Client: How does a small protein grip a helical surface where greasy side chains lie among charged and polar ones? It has to cover the former without stranding the latter away from water. My target is a DUF86 domain-containing protein from Eubacteriales, and my binder is a 76-residue minibinder.

Target sequence: MSSERNIDILKHIVDYCNEIFHTQTYFGDSFEVFKSNSIYRNAVAMCILQIGELSGNLTDDFKESYGGVPWRNIKGMRNIMAHKYGDINATIVWEAVNEDIPQLREYCSDILDKYRVLEQAAVEDEGDEEPEI

Starting binder: SPPPMAARFGYIVDPDPDVSQAELARRLRAELLRQLREAGVDVDGVDPDDPESVRRVLRRNLEALAEALRRFARSL

Predicted starting complex, target first:
Amino acid sequence: MSSERNIDILKHIVDYCNEIFHTQTYFGDSFEVFKSNSIYRNAVAMCILQIGELSGNLTDDFKESYGGVPWRNIKGMRNIMAHKYGDINATIVWEAVNEDIPQLREYCSDILDKYRVLEQAAVEDEGDEEPEI
Amino acid sequence: SPPPMAARFGYIVDPDPDVSQAELARRLRAELLRQLREAGVDVDGVDPDDPESVRRVLRRNLEALAEALRRFARSL
């Protein structure tokens, strides 16, 4: 079903959000360090672009049902890379990491938590009916 | 009001409409792998067409790369 595909996409979006956070943890949450280290910038940008790609693979029905994030704008994040991390693009990326990525992760995680509750209820119903004997 | 995310990303104009989002992502993954290799990371067998394999090798090496940066900065 398309809902299972959408859920898998959300799991990957969260994985990339978490990778951004891990990158910040190891390199530091300093904009000065971010501006001066191209591996740091490229690691973060890779995650952002992949989040945009994943968001574009969500179904239209899903995006209509879960409109709490601007899926069309997230898909368009490629423009943050158009200038090879000039000062303006580095600032925009840094702001997205600190303000937008946490909100996106939280929104996706809340949907995944709801799905886990529904999935757990279905598994417990089926598991209770399957004898271990 | 619109969410901050919409305001931030909605105003970025695509300067090269001939390059797809997927192609940009692939190019960035390839560049990141090149940088990791130049930094001494073993990236043999990592497929730039497989985003998950690139994420894994990055994650495995983040601590070492960041620690090397911190040691270099202290020596200045």
């Amino acid at each position: 079903m398309s809902s299972e595909r959408n859920i898998d996409i959300l799991k990957h979006i969260v994985d990339y959000c978490n990778e951004i956070f891990h990158t910040q943890t190891y390199f530091g949450d300093s904009f000065e360090v971010f501006k001066s280290n191209s591996i740091y910038r490229n690691a973060v940008a890779m995650c952002i672009l992949q989040i945009g790609e994943l968001s574009g693979n969500l179904t239209d029905d899903f995006k209509e049902s879960y409109g709490g994030v601007p899926w069309r704008n997230i898909k368009g994040m490629r423009n943050i890379m158009a200038h090879k991390y000039g000062d303006i693009n580095a600032t925009i990326v840094w702001e997205a990491v600190n303000e937008d990525i946490p909100q996106l992760r939280e929104y996706c995680s809340d949907i995944l938590d709801k799905y886990r509750v529904l999935e757990q209820a279905a598994v417990e119903d089926e598991g209770d009916e399957e004898p271990e004997i | 009001s619109p969410p901050p995310m919409a305001a931030r990303f909605g105003y970025i104009v695509d300067p090269d409409p001939d390059v797809s989002q997927a192609e940009l992502a692939r190019r960035l993954r390839a560049e990141l792998l090149r940088q990791l290799r130049e930094a001494g990371v073993d990236v043999d067998g990592v497929d730039p067409d497989d985003p998950e394999s690139v994420r894994r090798v990055l994650r495995r090496n983040l601590e070492a790369l960041a620690e090397a940066l911190r040691r270099f900065a202290r020596s200045l």

Consultant: All structures and binding effects here are computed predictions, not experimental results. We can mark target residues as the target's, leaving binder residues unmarked, and compare each design with the baseline, the best design up to that point.

Client: What happens with Ile12 to Leu? In helix 1, the isoleucine rests against target Asn79 and Ile80.

Consultant: It is predicted to strengthen binding, so Leu12 enters the baseline. The leucine only grazes target Asn79, while Gln21 gains a hydrogen bond to the backbone of target Lys75 and Ala25 meets target Leu49. The leucine's own contacts do not explain the gain.

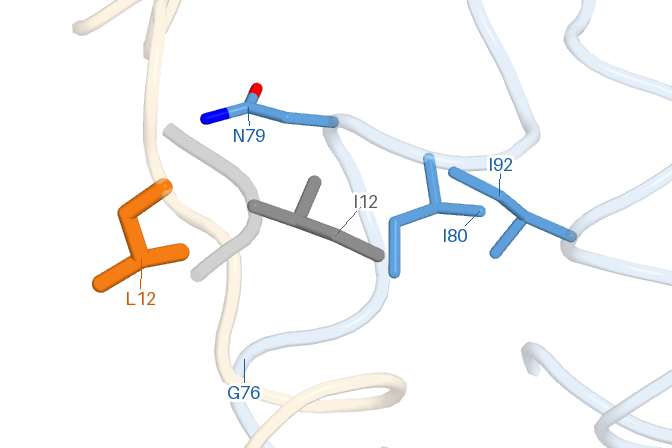
Ile12 to Leu near target Asn79 and Ile80, with the old side chain gray, the new one orange and target residues blue. In every panel, a dashed line is a polar contact in that particular model; the discussion ignores those that don't recur across predictions.

Client: And Gln21 to Glu? This helix 2 glutamine touches target Glu53 and Arg78, besides bonding to the target's Lys75 backbone.

Consultant: Predicted affinity is much lower. Glutamate forms salt bridges with target Lys75 and Arg78, but it cannot donate a hydrogen bond to a backbone carbonyl as an amide can. That loss, perhaps with repulsion from target Glu53, may outweigh the charge pairing.

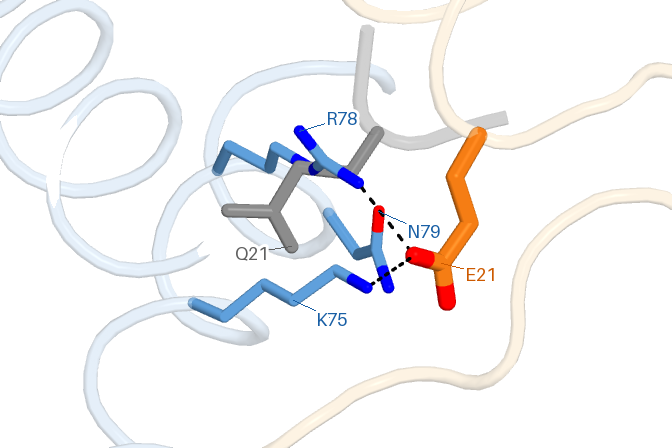
Gln21 to Glu near target Lys75 and Arg78, with the old binder laid onto the new pose.

Client: What about Pro2 to Leu with Asp14 to Ser? Both sit in loops, the proline against target Glu99 and the aspartate just brushing target Asn79.

Consultant: The design ranks far lower. Leu2 lies against target Gly68 and Val69, and Ser14 skims target Ala82. The binder's amino-terminal stretch may sit less favorably, but neither substitution can be blamed separately.

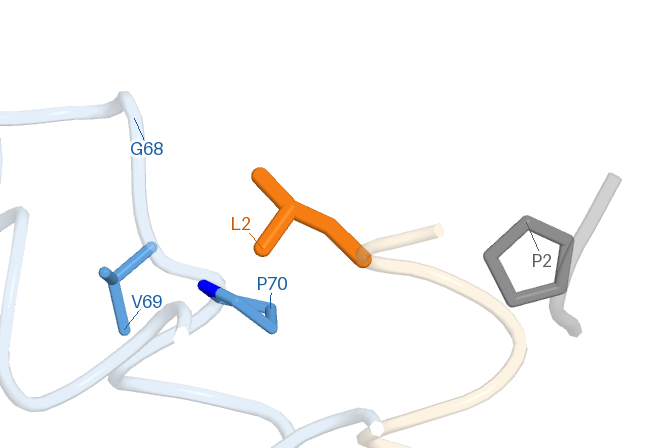
Pro2 to Leu near target Gly68, Val69 and Pro70, with the old binder overlaid on the new pose.

Client: Suppose we combine Tyr11 to Phe, Val13 to Leu and Glu63 to Pro. Tyr11 in helix 1 and Val13 in the following loop have no lasting contacts, while Glu63 in helix 3 touches target Tyr26.

Consultant: Computed binding goes up, and all three are carried forward. Phe11 settles against target Ile88 and Ile92, Leu13 meets target Gly76 and bonds through its backbone to target Asn79, and Pro63 stays on target Tyr26. Leu12 also gains contact with target Met77 and a main-chain hydrogen bond with target Arg78. Better nonpolar burial and backbone pairing plausibly help, though the credit belongs to the set.

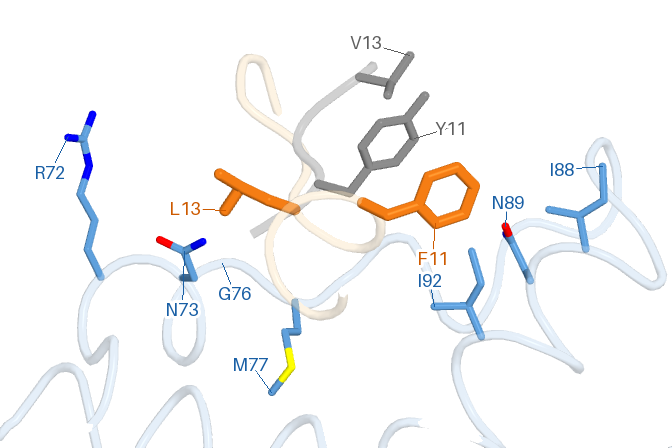
Val13 to Leu and Tyr11 to Phe near target Gly76, Ile88 and Ile92, with the old binder laid onto the new pose.

Client: What does Asp14 to Ser do alone, now that the aspartate lies against target Arg78?

Consultant: It is predicted to weaken binding. Serine makes only glancing contact with target Gly76, Arg78 and Asn79. Leu12 loses its main-chain bond to target Arg78, and Phe11 leaves target Ile88. Aspartate may hold this loop in place, helped by the nearby positive charge.

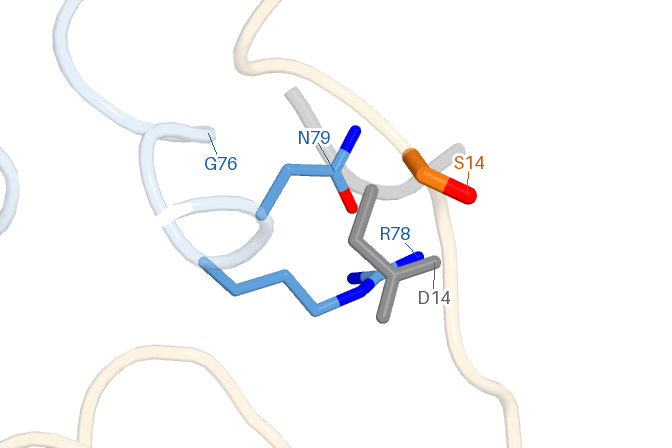
Asp14 to Ser beside target Gly76, Arg78 and Asn79.

Client: And Asp14 to Ser with Gln21 to Leu? The aspartate leans on target Arg78. The glutamine touches target Glu53 and hydrogen-bonds to the target's Arg78 and Lys75 backbone.

Consultant: This pair ranks lower. Leu21 fits among target Leu49, Gly52, Glu53, Lys75 and Arg78, but its side chain makes no hydrogen bonds, and Phe11 parts from target Ile88 and Ile92. Since Ser14 is unfavorable alone, the leucine's share is unclear.

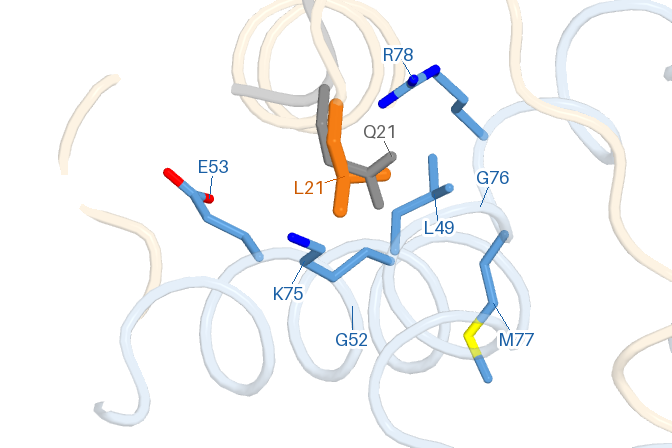
Gln21 to Leu among target Leu49, Gly52, Glu53, Lys75 and Arg78.

Client: How about Phe9 to Tyr with Ala22 to Leu? The helix 1 ring contacts target Asn73, Ile74, Met77, Ala96 and Asp100. In helix 2, the alanine's backbone bonds to target Glu53.

Consultant: Computed binding goes down sharply. Tyr9 hydrogen-bonds to target Asp100 but loses target Ile74, and Leu22 keeps only a faint contact with target Glu53. Burying a hydroxyl may cost more than its bond repays, or the lost backbone bond may be responsible.

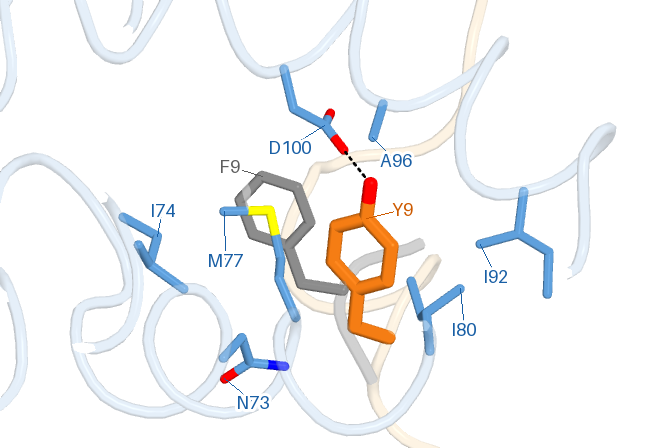
Phe9 to Tyr among target Asn73, Ile74, Met77, Ala96 and Asp100.

Client: What if Pro2 to Leu, Asp14 to Ser and Gln21 to Leu come together? Pro2 now has no stable partner, Asp14 touches target Arg78, and Gln21 engages target Glu53, Lys75 and Arg78.

Consultant: The design is predicted to bind more weakly. Leu2 finds no partner either, Ser14 hardly reaches target Asn79, and Leu21 contacts target Gly52, Glu53 and Arg78. Nothing seems to compensate for the lost polar interactions.

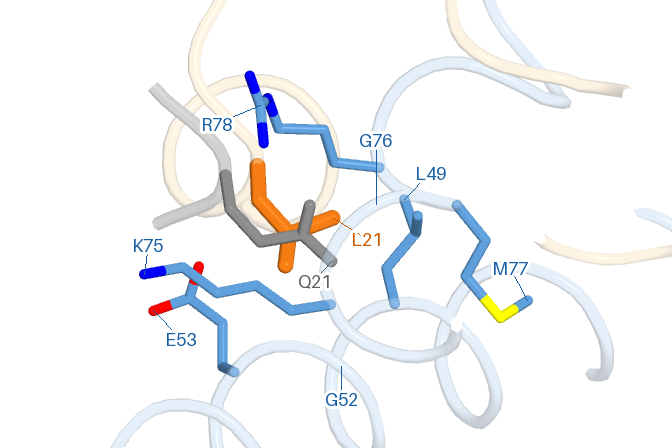
Gln21 to Leu near target Gly52, Glu53 and Arg78.

Client: Consider Leu13 to Phe, Pro17 to Ala and Pro51 to Asp. In the loop, Leu13 engages target Gly76 and Asn79, and Pro17 rests on target Arg78. Pro51, in helix 3, touches target Gln50 and bonds through its backbone to target Tyr16.

Consultant: Predicted affinity is far lower. Phe13 keeps target Gly76 but loses the backbone bond to target Asn79, which Phe11 now makes. Ala17 scarcely meets target Arg78, and Asp51 hydrogen-bonds to target Tyr16. Removing the prolines may add costly flexibility, though the three effects cannot be separated.

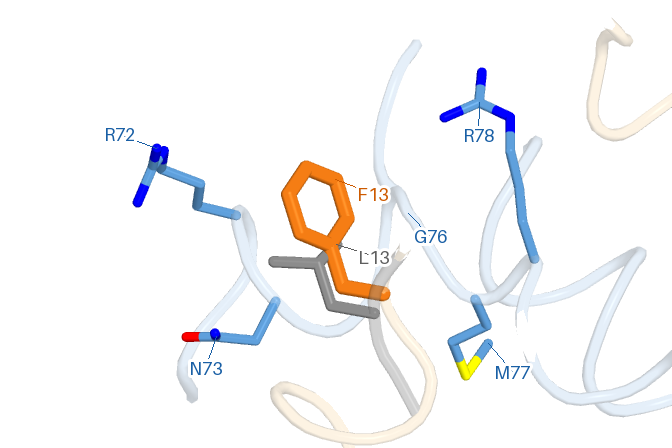
Leu13 to Phe near target Asn73, Gly76 and Arg78.

Client: And Ser20 to Glu? This loop serine sits at the fringe of target Arg78.

Consultant: It ranks lower. Glutamate makes no lasting contact despite the nearby arginine, and backbone bonds from Ala6 to target Asn73 and from Leu12 to target Arg78 disappear. The substitution may unsettle the loop and the helix before it.

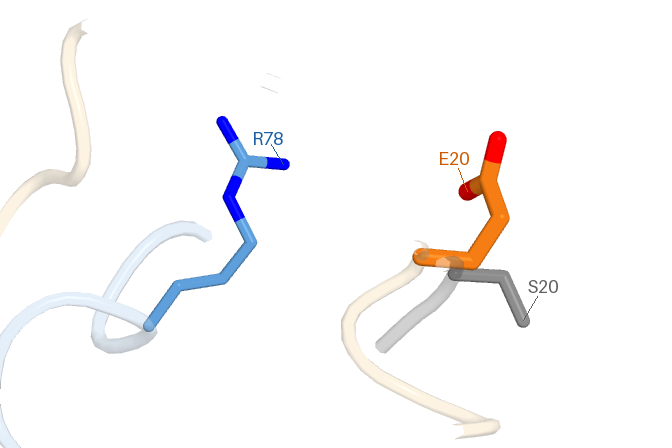
Ser20 to Glu beside target Arg78.

Client: What about Leu24 to Ala with Leu69 to Ser? Leu24 in helix 2 contacts target Leu49 and Arg78, and Leu69 in helix 3 contacts target Phe27 and Asn37.

Consultant: This design is predicted to bind more tightly and becomes the baseline. Ala24 still touches target Arg78, and Ser69 hydrogen-bonds to target Asn37, although Gln21 loses its bond to the target's Lys75 backbone. Serine may suit the polar amide better, and alanine may relieve crowding, but neither appears alone.

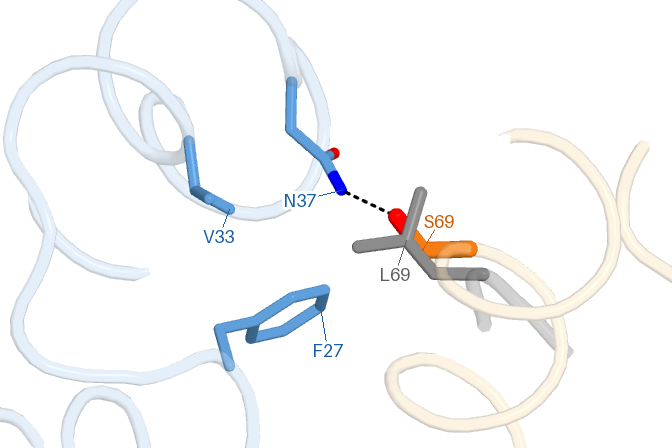
Leu69 to Ser near target Phe27, Val33 and Asn37.

Client: How do Pro63 to Tyr and Leu65 to Met fare? In helix 3, the proline lies on target Tyr26, and the leucine lightly brushes target Phe27 and Ile39.

Consultant: Computed binding goes down. Tyr63 stays on target Tyr26 and Met65 rests against target Ile39, so the local contacts offer no clear explanation. Elsewhere, Gln21 loses its hydrogen bond to target Arg78, which may contribute.

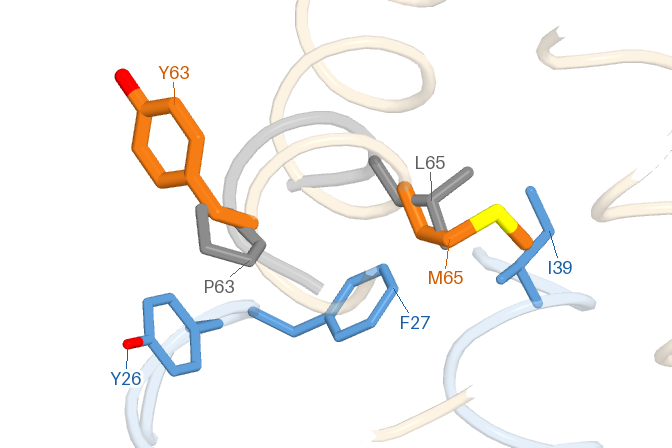
Leu65 to Met and Pro63 to Tyr near target Tyr26, Phe27 and Ile39.

Client: And Phe9 to Arg, Phe11 to Ile and Arg55 to Ile? Phe9 contacts target Asn73, Ile74, Met77 and Asp100, and Phe11 covers target Ile88 and Ile92. Arg55 in helix 3 touches target Tyr16 and forms a salt bridge with target Glu19.

Consultant: Together they are predicted to weaken binding. The binder shifts position, and neither Arg9 nor Ile11 holds a stable contact. Ile55 touches target Tyr16, Glu19 and Met46 without the salt bridge. Losing the rings probably loosens helix 1, though the missing charge pair could matter too.

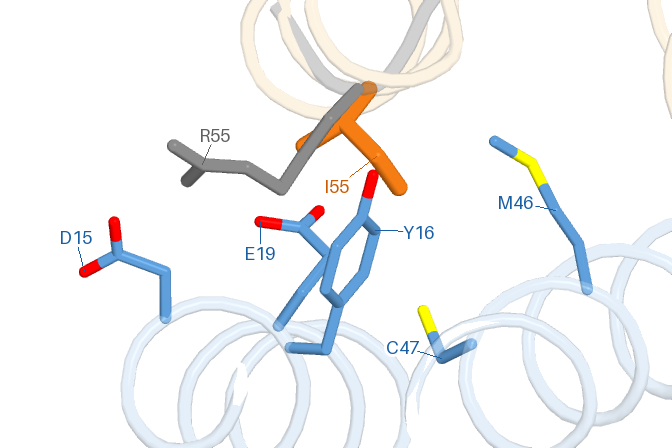
Arg55 to Ile near target Tyr16, Glu19 and Met46.

Client: What does Pro63 to Ala do, where the proline meets target Tyr26?

Consultant: Predicted affinity is essentially unchanged, and the baseline keeps proline. Alanine touches the same tyrosine, suggesting that this contact does not need the proline ring.

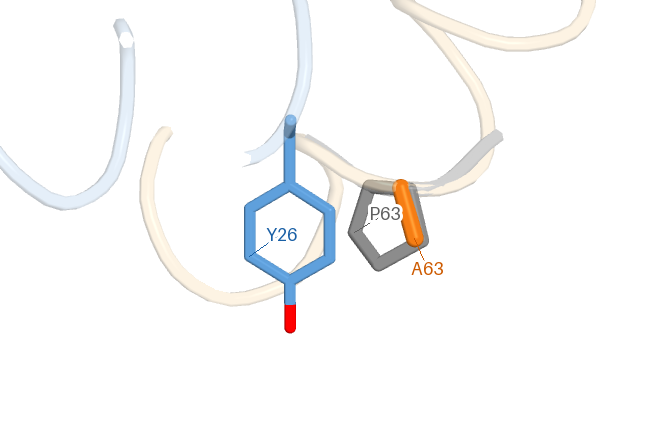
Pro63 to Ala beside target Tyr26.

Client: And Leu32 to Phe? This helix 2 leucine sits against target Asn42, Ala43 and Met46.

Consultant: It ranks about level, so leucine stays. Phenylalanine has the same partners. Val54 gains contact with target Met46 and Leu58 with target Glu19, while Arg59 loses its hydrogen bond to target His22. The patch appears to accept either hydrophobic shape.

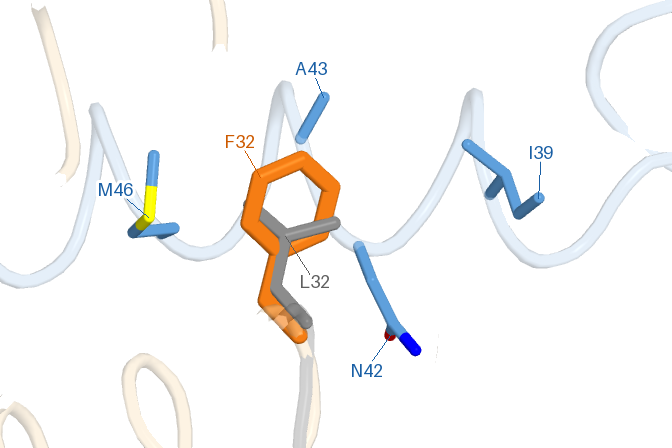
Leu32 to Phe near target Asn42, Ala43 and Met46.

Client: What about Gln21 to Pro with Ala66 to Arg? The glutamine touches target Glu53 and now bonds to the target's Arg78 and Leu49 backbone. Ala66 in helix 3 lies against target Tyr26 and Phe27.

Consultant: The design is predicted to bind much more weakly. Arg66 keeps those aromatic neighbors and bonds to the backbone of target Tyr26, but Pro21 merely touches target Arg78. Main-chain bonds from Leu12 to target Asn79 and from Asp14 to target Gly76 vanish. Proline removes the amide and restricts the backbone, a plausible cause, although Arg66 may contribute.

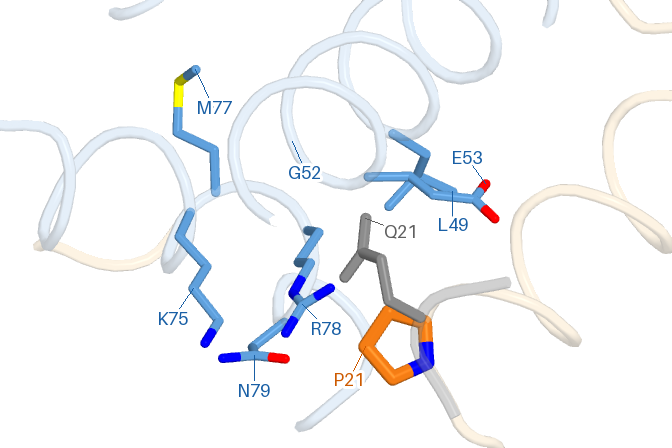
Gln21 to Pro near target Leu49, Glu53 and Arg78.

Client: Which design is best overall?

Consultant: The one carrying Tyr11 to Phe, Ile12 to Leu, Val13 to Leu, Leu24 to Ala, Glu63 to Pro and Leu69 to Ser. It ranks far higher than the start, and its interface is predicted with confidence.

Final binder: SPPPMAARFGFLLDPDPDVSQAEAARRLRAELLRQLREAGVDVDGVDPDDPESVRRVLRRNLPALAEASRRFARSL

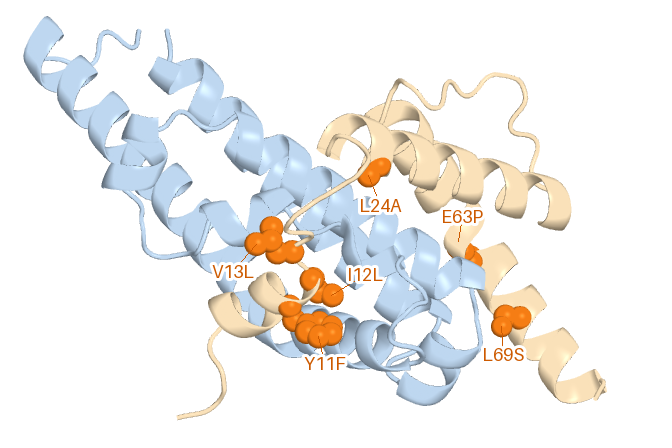
The whole final complex, with the target pale blue, the binder pale orange and side chains that differ from the start as orange spheres.

Client: So what does this target want from a binder?

Consultant: On helix 1, the predictions favor hydrophobic side chains: Phe9 against target Ile74 and Met77, Phe11 over target Ile88 and Ile92, and Leu12 among target Met77, Ile80, Ile92 and Val93. Beside them, Arg8 pairs with target Asp100. Residues 12 to 14 make backbone hydrogen bonds with target Gly76, Arg78 and Asn79, with aspartate preferred over serine at 14. Position 21 appears to suit glutamine, a neutral amide that both donates and accepts hydrogen bonds.

Leu28 and Leu32 cover the patch around target Met46, Arg55 and Arg59 pair with target Glu19, and Leu62 and Ala66 meet target Tyr26 and Phe27. Small Ala24 and polar Ser69 are favored as a pair, while phenylalanine at 32 and alanine at 63 are tolerated.

The predictions argue against glutamate at 20 or 21, however inviting the target's positive charges look. Less directly, since those substitutions come in combinations, they also discourage leucine or proline at 21 and polar replacements for Phe9. They favor preserving the loop's backbone bonds, because a new side-chain contact often fails to repay what is lost elsewhere.